How does a small protein grip a helical surface that mixes greasy side chains with charged ones? Here that surface belongs to an ESX-1 secretion-associated protein from Mycolicibacterium, and the binder has 85 residues. Nothing here is measured: the structures are computed, and every verdict on binding is inferred from them.

Target: MTEPIHVTPEVLRDAADGHQAAAEYLRTVPASNEDIQATLDSLGPVYAELREEARIKLDERRQNYEAQAADHDATAAGLRQAHALWDNHERSSTTAFRALTGDA

Starting binder: SPEEKLREINFDEVKEAVEELKGDKYTDELKEALRQLLDAIADPKSPEKIEKLKDKARKVLKKIAGKKSSKYFRLIIDHIIENLN

Predicted starting complex, target first:
């Protein structure tokens, strides 16, 4: 078994940035709903039931993508909070070390 | 452009194509394939299914018996499949 991955402030920040980017992307996807519906509407009377089902399904698409984006935002926020707590701990430890070595 | 070609096909032509395909056993299968594709594009957790379901819909479209009017229907359905992402 290889050594476990060290958790560093950069790992937390990079992970948070990744989740933020995922959320931003996911929020762009439902913008195509209008074009998709218009394309289906070009069938006119053909498959009228499918076209009505599509309206409902495309509303669900928007909700699903926004919900997943919100989950990514929540994860990013948690990782950024962990990063801030880690950073504060490092500052407190550095101050105590300087006091012990006579720098203070 | 595909959008310009689609706007040139009016609904009367689509109605005629549908009447010629009435009773074609694959038109309900195509509708179901399109429904499955709509379900897939609405699921952000399984985007890998989209290309497989596009291929399924394309295969069903090829089974629809073709005369001149089914060519217009095929063009419209091909465009729909391409846009479902």
């Amino acid at each position: 078994m290889t050594e476990p991955i060290h958790v560093t402030p950069e790992v937390l920040r990079d992970a948070a940035d990744g989740h933020q980017a995922a959320a931003e992307y996911l929020r762009t996807v439902p913008a195509s709903n209008e074009d998709i519906q218009a394309t289906l509407d070009s069938l006119g009377p053909v498959y009228a039931e499918l076209r009505e089902e599509a309206r409902i399904k495309l509303d669900e698409r928007r909700q699903n993508y926004e919900a997943q984006a919100a989950d990514h935002d929540a994860t990013a926020a948690g990782l950024r909070q962990a990063h801030a707590l880690w950073d504060n701990h490092e500052r407190s430890s550095t101050t105590a070390f300087r006091a012990l070595t006579g720098d203070a | 452009s595909p959008e310009e070609k689609l706007r040139e096909i009016n609904f009367d032509e689509v109605k005629e194509a549908v009447e010629e395909l009435k009773g074609d056993k694959y038109t309900d299968e195509l509708k179901e394939a399109l429904r499955q594709l709509l379900d897939a594009i609405a699921d952000p957790k399984s985007p890998e299914k989209i290309e497989k379901l596009k291929d399924k819909a394309r295969k069903v479209l090829k089974k629809i018996a073709g005369k001149k009017s089914s060519k217009y229907f095929r063009l419209i359905i091909d465009h729909i499949i391409e846009n479902l992402n």

The site runs from a helix bearing target I36, T39 and L43, through a loop with V46 and Y47, to a helix where L50 and A54 sit among the charges of E53, K57 and R61. Mutations are always in the binder. Each mutant is made from, and compared with, the best design so far, called the incumbent.

## Mutant 1

Q: What does V18A+P44Q+H79Y+N83K do to the starting design?

A: It is predicted to boost binding and becomes the incumbent. In binder helix 2, the smaller A18 trades target V46 for Y47. Loop residue Q44 hydrogen-bonds to target Q68, which proline's side chain cannot do. In helix 5, Y79 adds a hydrogen bond to target D35, while K83 gives up one to T39 and rests on I36. No single mutation can claim the credit.

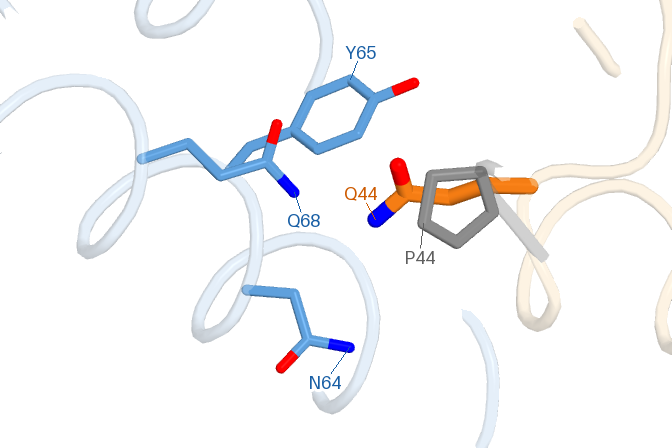
P44Q near target N64, Y65 and Q68, with the old binder overlaid on the new pose (old side chain gray, new orange, target blue). In every panel, a dashed line is a polar contact in that particular model; the text goes by what most predictions agree on, which may be fewer bonds.

## Mutant 2

Q: How does E19D+Q44E fare?

A: The score is level, so the incumbent stays. Binder E44 hydrogen-bonds to target N64 instead of Q68, apparently an even exchange. Position 19 only grazes the target loop with either acid.

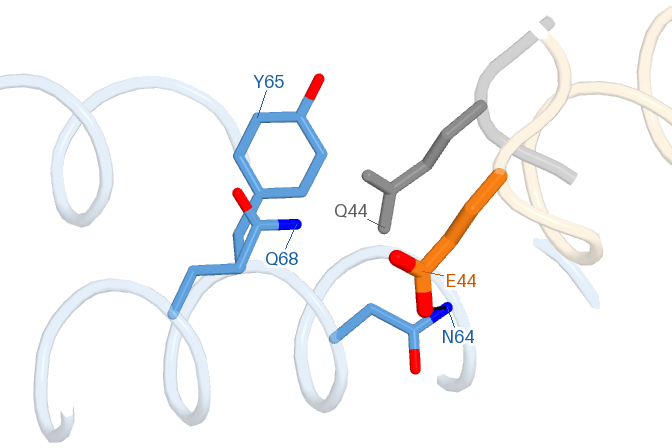
Q44E beside target N64, Y65 and Q68.

## Mutant 3

Q: What follows from A18K+L38Y+I41L+Y79K?

A: A large predicted loss, with no reliable pose. In the incumbent, L38 of binder helix 3 lies against target A54 and L58, and A18 against Y47. Tyrosine may crowd the first spot and lysine may bury a charge at the second, but neither is tested alone.

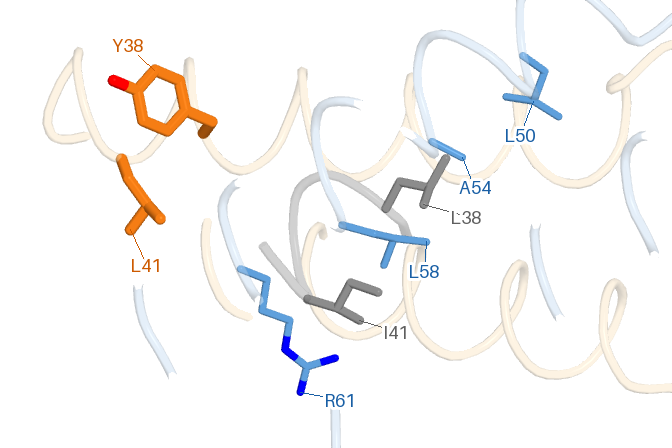
L38Y+I41L overlaid on the incumbent's pose, near target A54, L58 and R61.

## Mutant 4

Q: And E19N+L84F?

A: The modelled interface deteriorates sharply. F84, near the binder's C-terminus, still meets target I36, but the pose shifts, parting binder A18 from target Y47 and binder R35 from target E53. N19 has no steady partner. The ring may be too bulky, though the contacts leave the cause open.

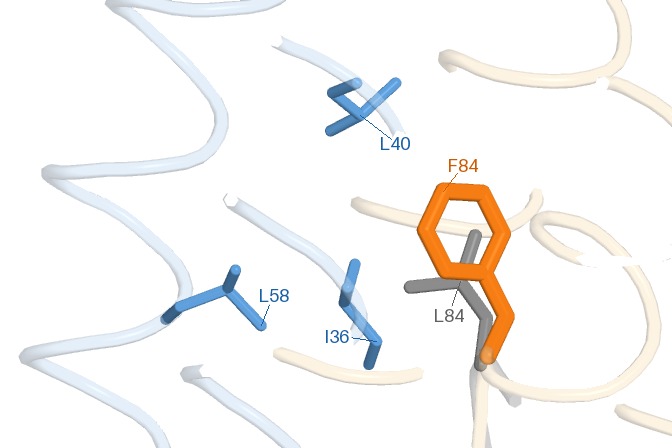
L84F with target I36, L40 and L58.

## Mutant 5

Q: What about L30D+L38A?

A: This pair is expected to hurt badly, and no convincing complex emerges. Alanine would withdraw most of the carbon covering target A54 and L58, while aspartate puts a charge where binder L30 brushed target Y47. Either could be responsible.

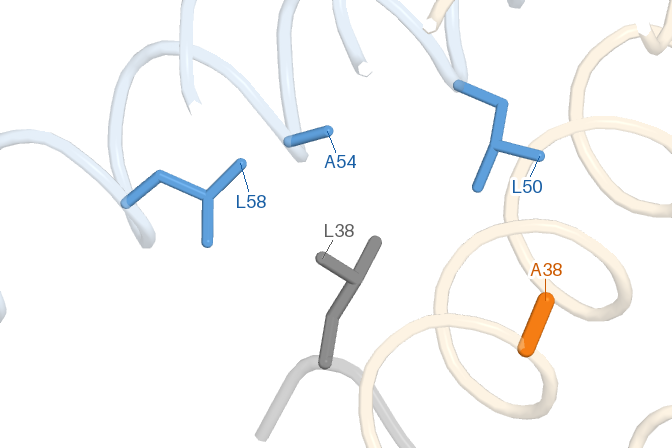
L38A overlaid on the incumbent's pose, near target L50, A54 and L58.

## Mutant 6

Q: Where does F11Y+I77W land?

A: It ties by the score and is not kept. Binder Y11 stays on target S42. W77 spreads from target L43 onto L40 and Y47, while binder Y79 leaves target T39. A wider hydrophobic footprint need not bring a predicted gain.

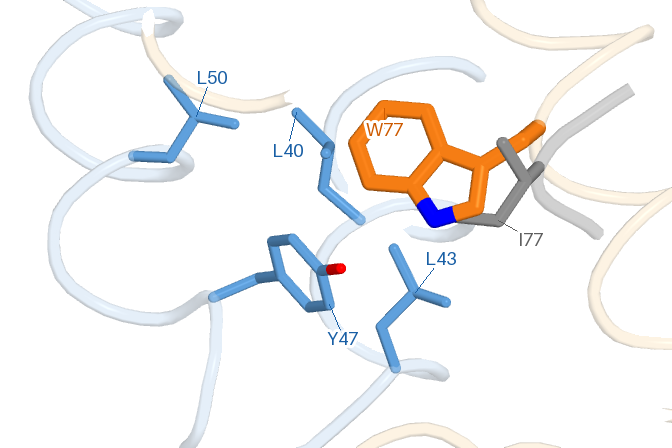
I77W among target L40, L43, Y47 and L50.

## Mutant 7

Q: What happens with I41V+I76A?

A: The modelled interface improves, and both mutations enter the incumbent. Binder V41 settles against target R61, which isoleucine only grazed. A76 largely releases target T39 and L43, yet binder A18 now reaches L43, binder L6 meets target D35, and binder K15 forms a backbone-to-backbone hydrogen bond with target S42. Trimming these side chains plausibly lets the helices seat more closely.

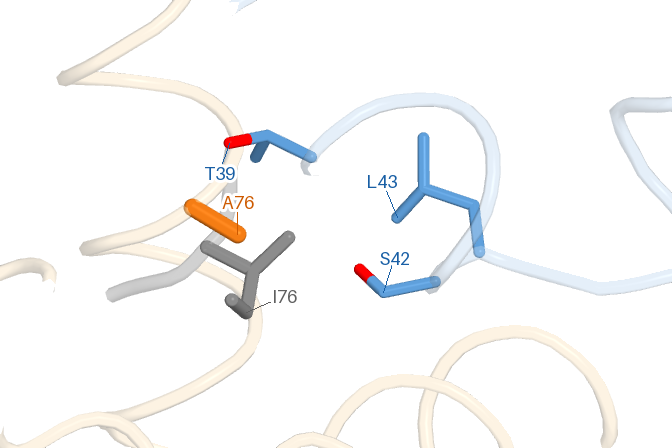
I76A opposite target T39, S42 and L43.

## Mutant 8

Q: What is the effect of E16K+R35K?

A: No predicted change, and the incumbent stands. Binder K35 preserves arginine's salt bridge to target E53, as another long cation can. Position 16 lacks a steady target contact with either charge.

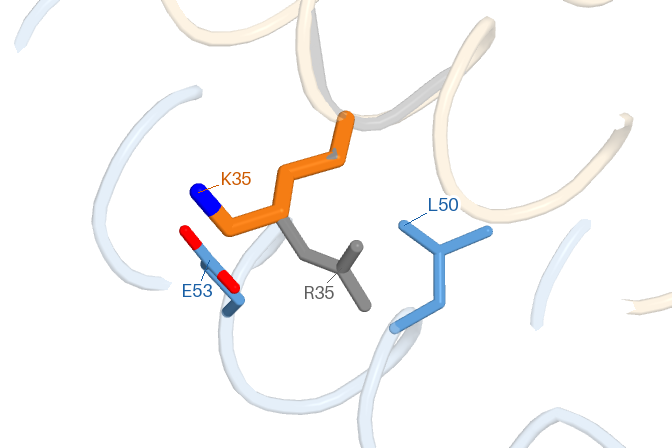
R35K beside target L50 and E53.

## Mutant 9

Q: How does V14A+K22E+V41F+L84F compare?

A: It is inferior by the score. Binder F41 adds contact with target L58, and E22 and F84 keep their partners, but A14 retreats from target S42 and L43. The contacts newly made by binder L6, K15 and A18 in mutant 7 disappear, suggesting that the close seating is undone.

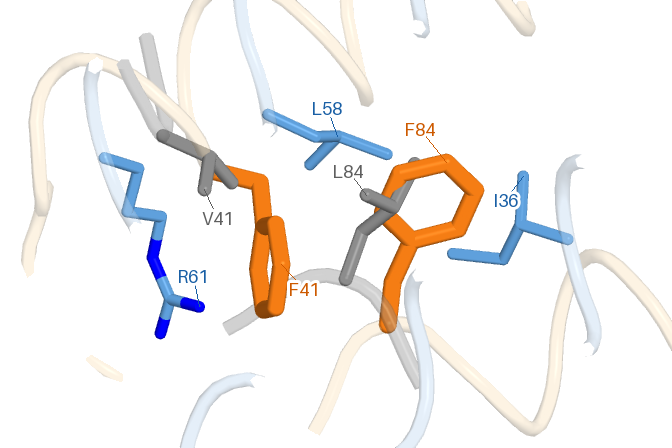
V41F+L84F with target I36, L58 and R61.

## Mutant 10

Q: What comes of K22G+L34F+L38R+L84A?

A: It is predicted to diminish binding greatly, leaving no dependable pose. R38 would bring a positive charge beside target K57, and F34 extra bulk against target L50. G22 and A84 strip away side chains that covered target V46 and I36. Any of these could contribute.

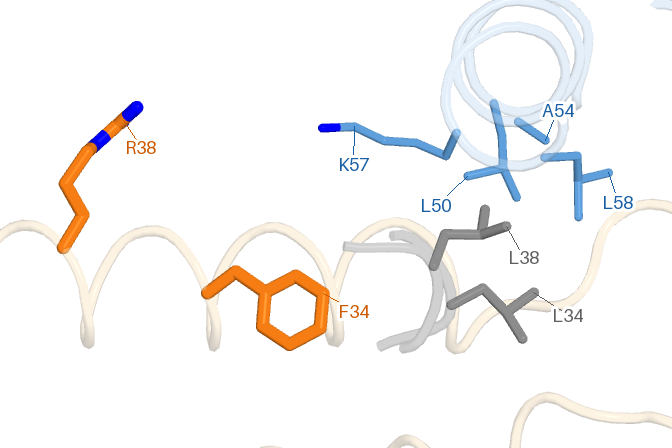
L34F+L38R overlaid on the incumbent's pose, near target L50, A54, K57 and L58.

## Mutant 11

Q: And L38G+A42L+A76V+I77L?

A: The predicted loss is severe, with no trustworthy placement of the binder. Glycine removes the side chain lying across target A54, K57 and L58, and tends to weaken helices. L42 must fit where alanine sat close to target K57 and E60. A gap beside a bump is a plausible, unproven cause.

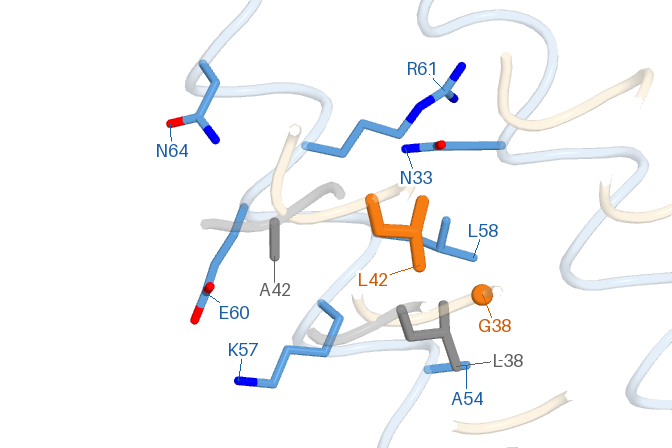
L38G+A42L overlaid on the incumbent's pose, near target A54, K57, L58, E60 and N64.

## Mutant 12

Q: What does E19R+R35H+A42H+Y79N do?

A: It is far inferior by the score, and the pose moves. Binder H35 loses the salt bridge to target E53, while R19, H42 and N79 find no steady partners. Alanine at 42 had a backbone hydrogen bond to target N64, an approach that histidine may be too large to allow.

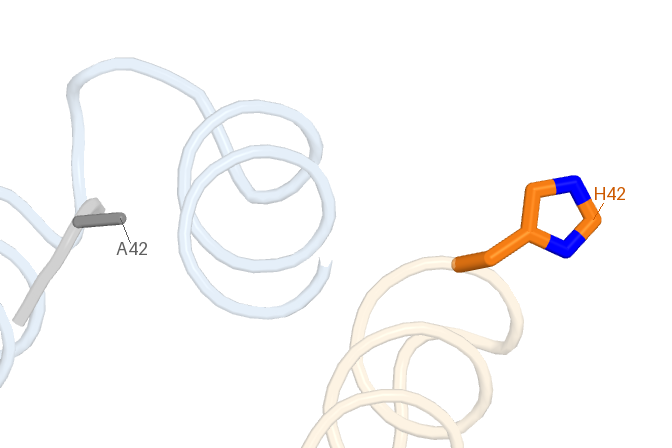
A42H with the old binder overlaid on the new pose, and no target residue near enough to draw.

## Mutant 13

Q: How about P2L+L6F, in helix 1?

A: The prediction is unchanged, so neither is adopted. Binder F6 leans on target D35 as leucine did, and position 2 stays clear of the target. This edge seems tolerant.

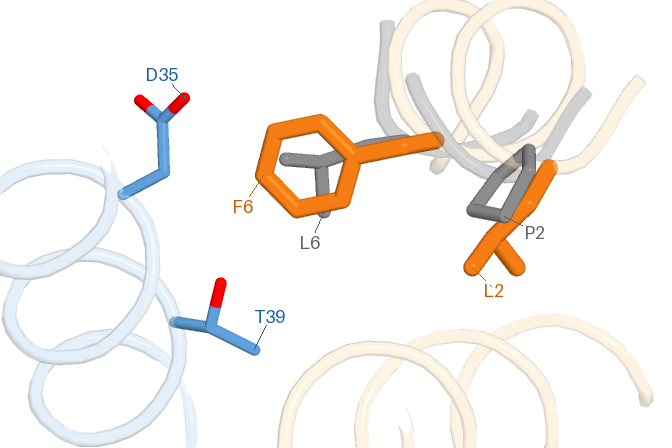
L6F+P2L with target D35 and T39.

## Mutant 14

Q: What results from P2L+E19K+F73I+Y79K?

A: The combination is expected to hurt. Binder K79 gains a salt bridge to target D35 but leaves I36. I73 keeps target Y47, yet both it and binder V14 lose target L43. An ion pair may be poor payment for lost hydrophobic cover.

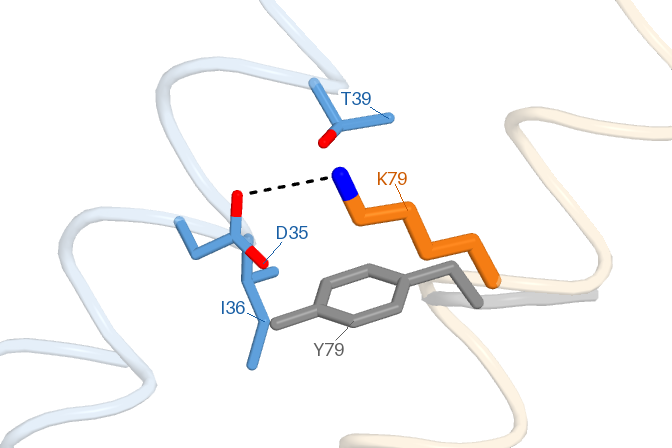
Y79K beside target D35, I36 and T39.

## Mutant 15

Q: Where does A18Y+K22V+Q44S+A76H stand?

A: The modelled interface deteriorates greatly. Binder Y18 loses alanine's place on target L43 and Y47, V22 leaves target V46, and S44 hydrogen-bonds to target N64 instead of Q68. H76 touches target T39, S42 and L43, but binder K15 loses its backbone bond to S42. Larger residues at 18 and 76 may prop the surfaces apart.

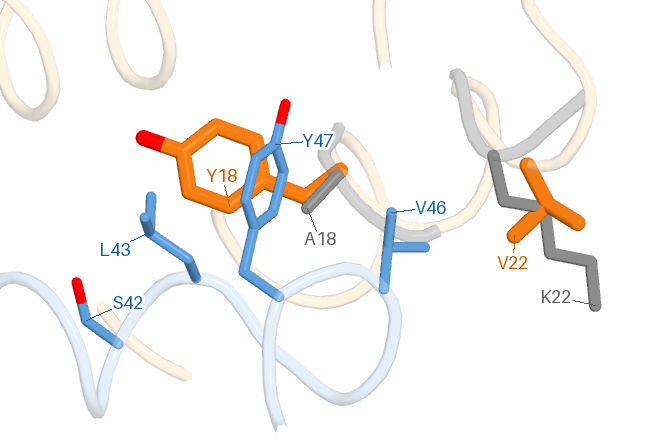
A18Y+K22V near target S42, L43, V46 and Y47.

## Mutant 16

Q: What about K31G+L38D?

A: A steep predicted loss, without a credible pose. Glycine removes the binder side chain that lay along target Y47 and hydrogen-bonded to the backbone of V46. D38 would press a carboxylate against target A54 and L58, which nearby K57 may not offset.

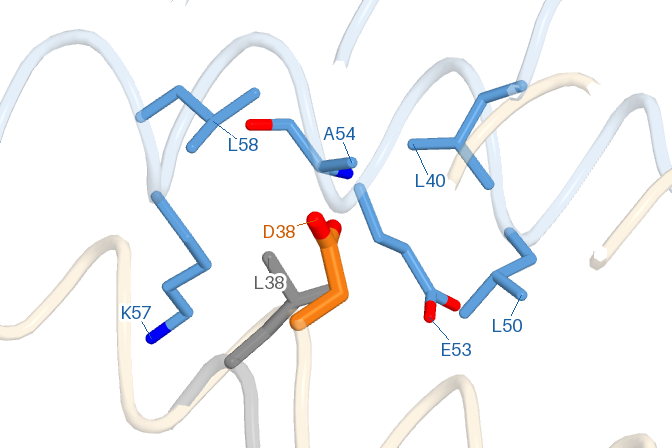
L38D overlaid on the incumbent's pose, near target A54, K57 and L58.

## Mutant 17

Q: How does K31Q+I80L perform?

A: It draws with the incumbent, which remains. Binder Q31 keeps the hydrogen bond to the backbone of target V46, so a donor seems sufficient without a charge. L80 covers target T39 and L40 like isoleucine, and adds I36.

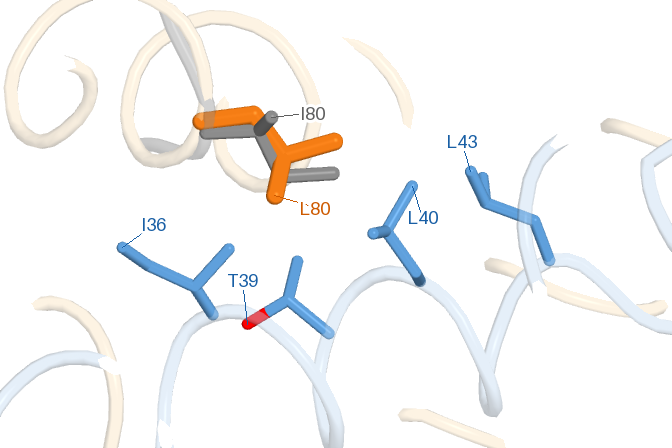
I80L among target I36, T39, L40 and L43.

## Mutant 18

Q: What follows from E19D+K22R+R35S+D39Y?

A: Predicted binding holds steady, and the incumbent is retained. Binder S35 hydrogen-bonds to target E53 and Y39 lies against target K57, replacing both salt bridges. R22 still covers target V46, which D19 only skims. Those ion pairs appear dispensable when other contacts stand in.

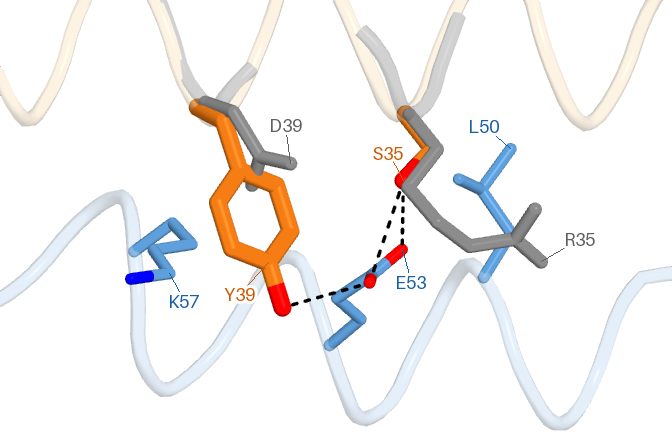
R35S+D39Y with target L50, E53 and K57.

## The resulting design

Mutant 7 is the best overall, carrying V18A+I41V+P44Q+I76A+H79Y+N83K. It is far superior to the start by the score, and its interface is predicted with confidence.

Final binder: SPEEKLREINFDEVKEAAEELKGDKYTDELKEALRQLLDAVADQKSPEKIEKLKDKARKVLKKIAGKKSSKYFRLAIDYIIEKLN

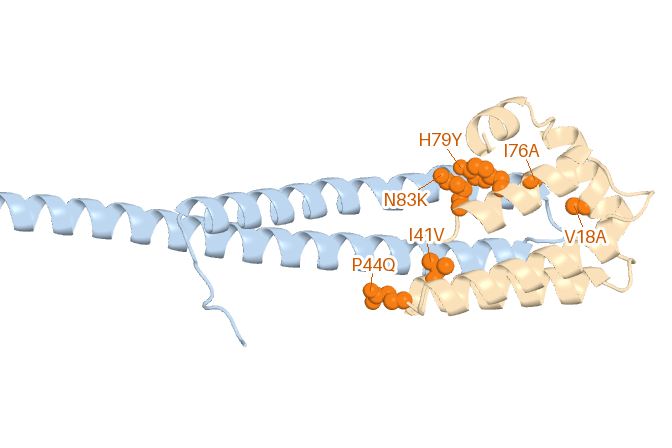
The final complex, with target pale blue, binder pale orange and side chains changed from the start as orange spheres.

## What this target wants

The predictions favor a closely fitted hydrophobic center. Binder L34 covers target L50, and L38 covers A54 and L58. Every mutant replacing L38 loses a reliable pose, although each carries other mutations too. Binder V14, F73 and I77 gather around target L43, while Y79, I80 and L84 cover the stretch from target D35 to L40.

They also favor small side chains where the helices approach: alanine at binder 18, 42 and 76, and valine at 41. Around the rim, they suit a hydrogen-bond donor at binder 31 for the target V46 backbone, a polar residue at 35 for target E53, and glutamine or glutamate at 44 for target Q68 or N64.

The models argue against bulk at those close approaches, phenylalanine at binder 84, and charge or cavities in the center. Since these lessons come from combined mutations, they are stronger as a pattern than at any one position.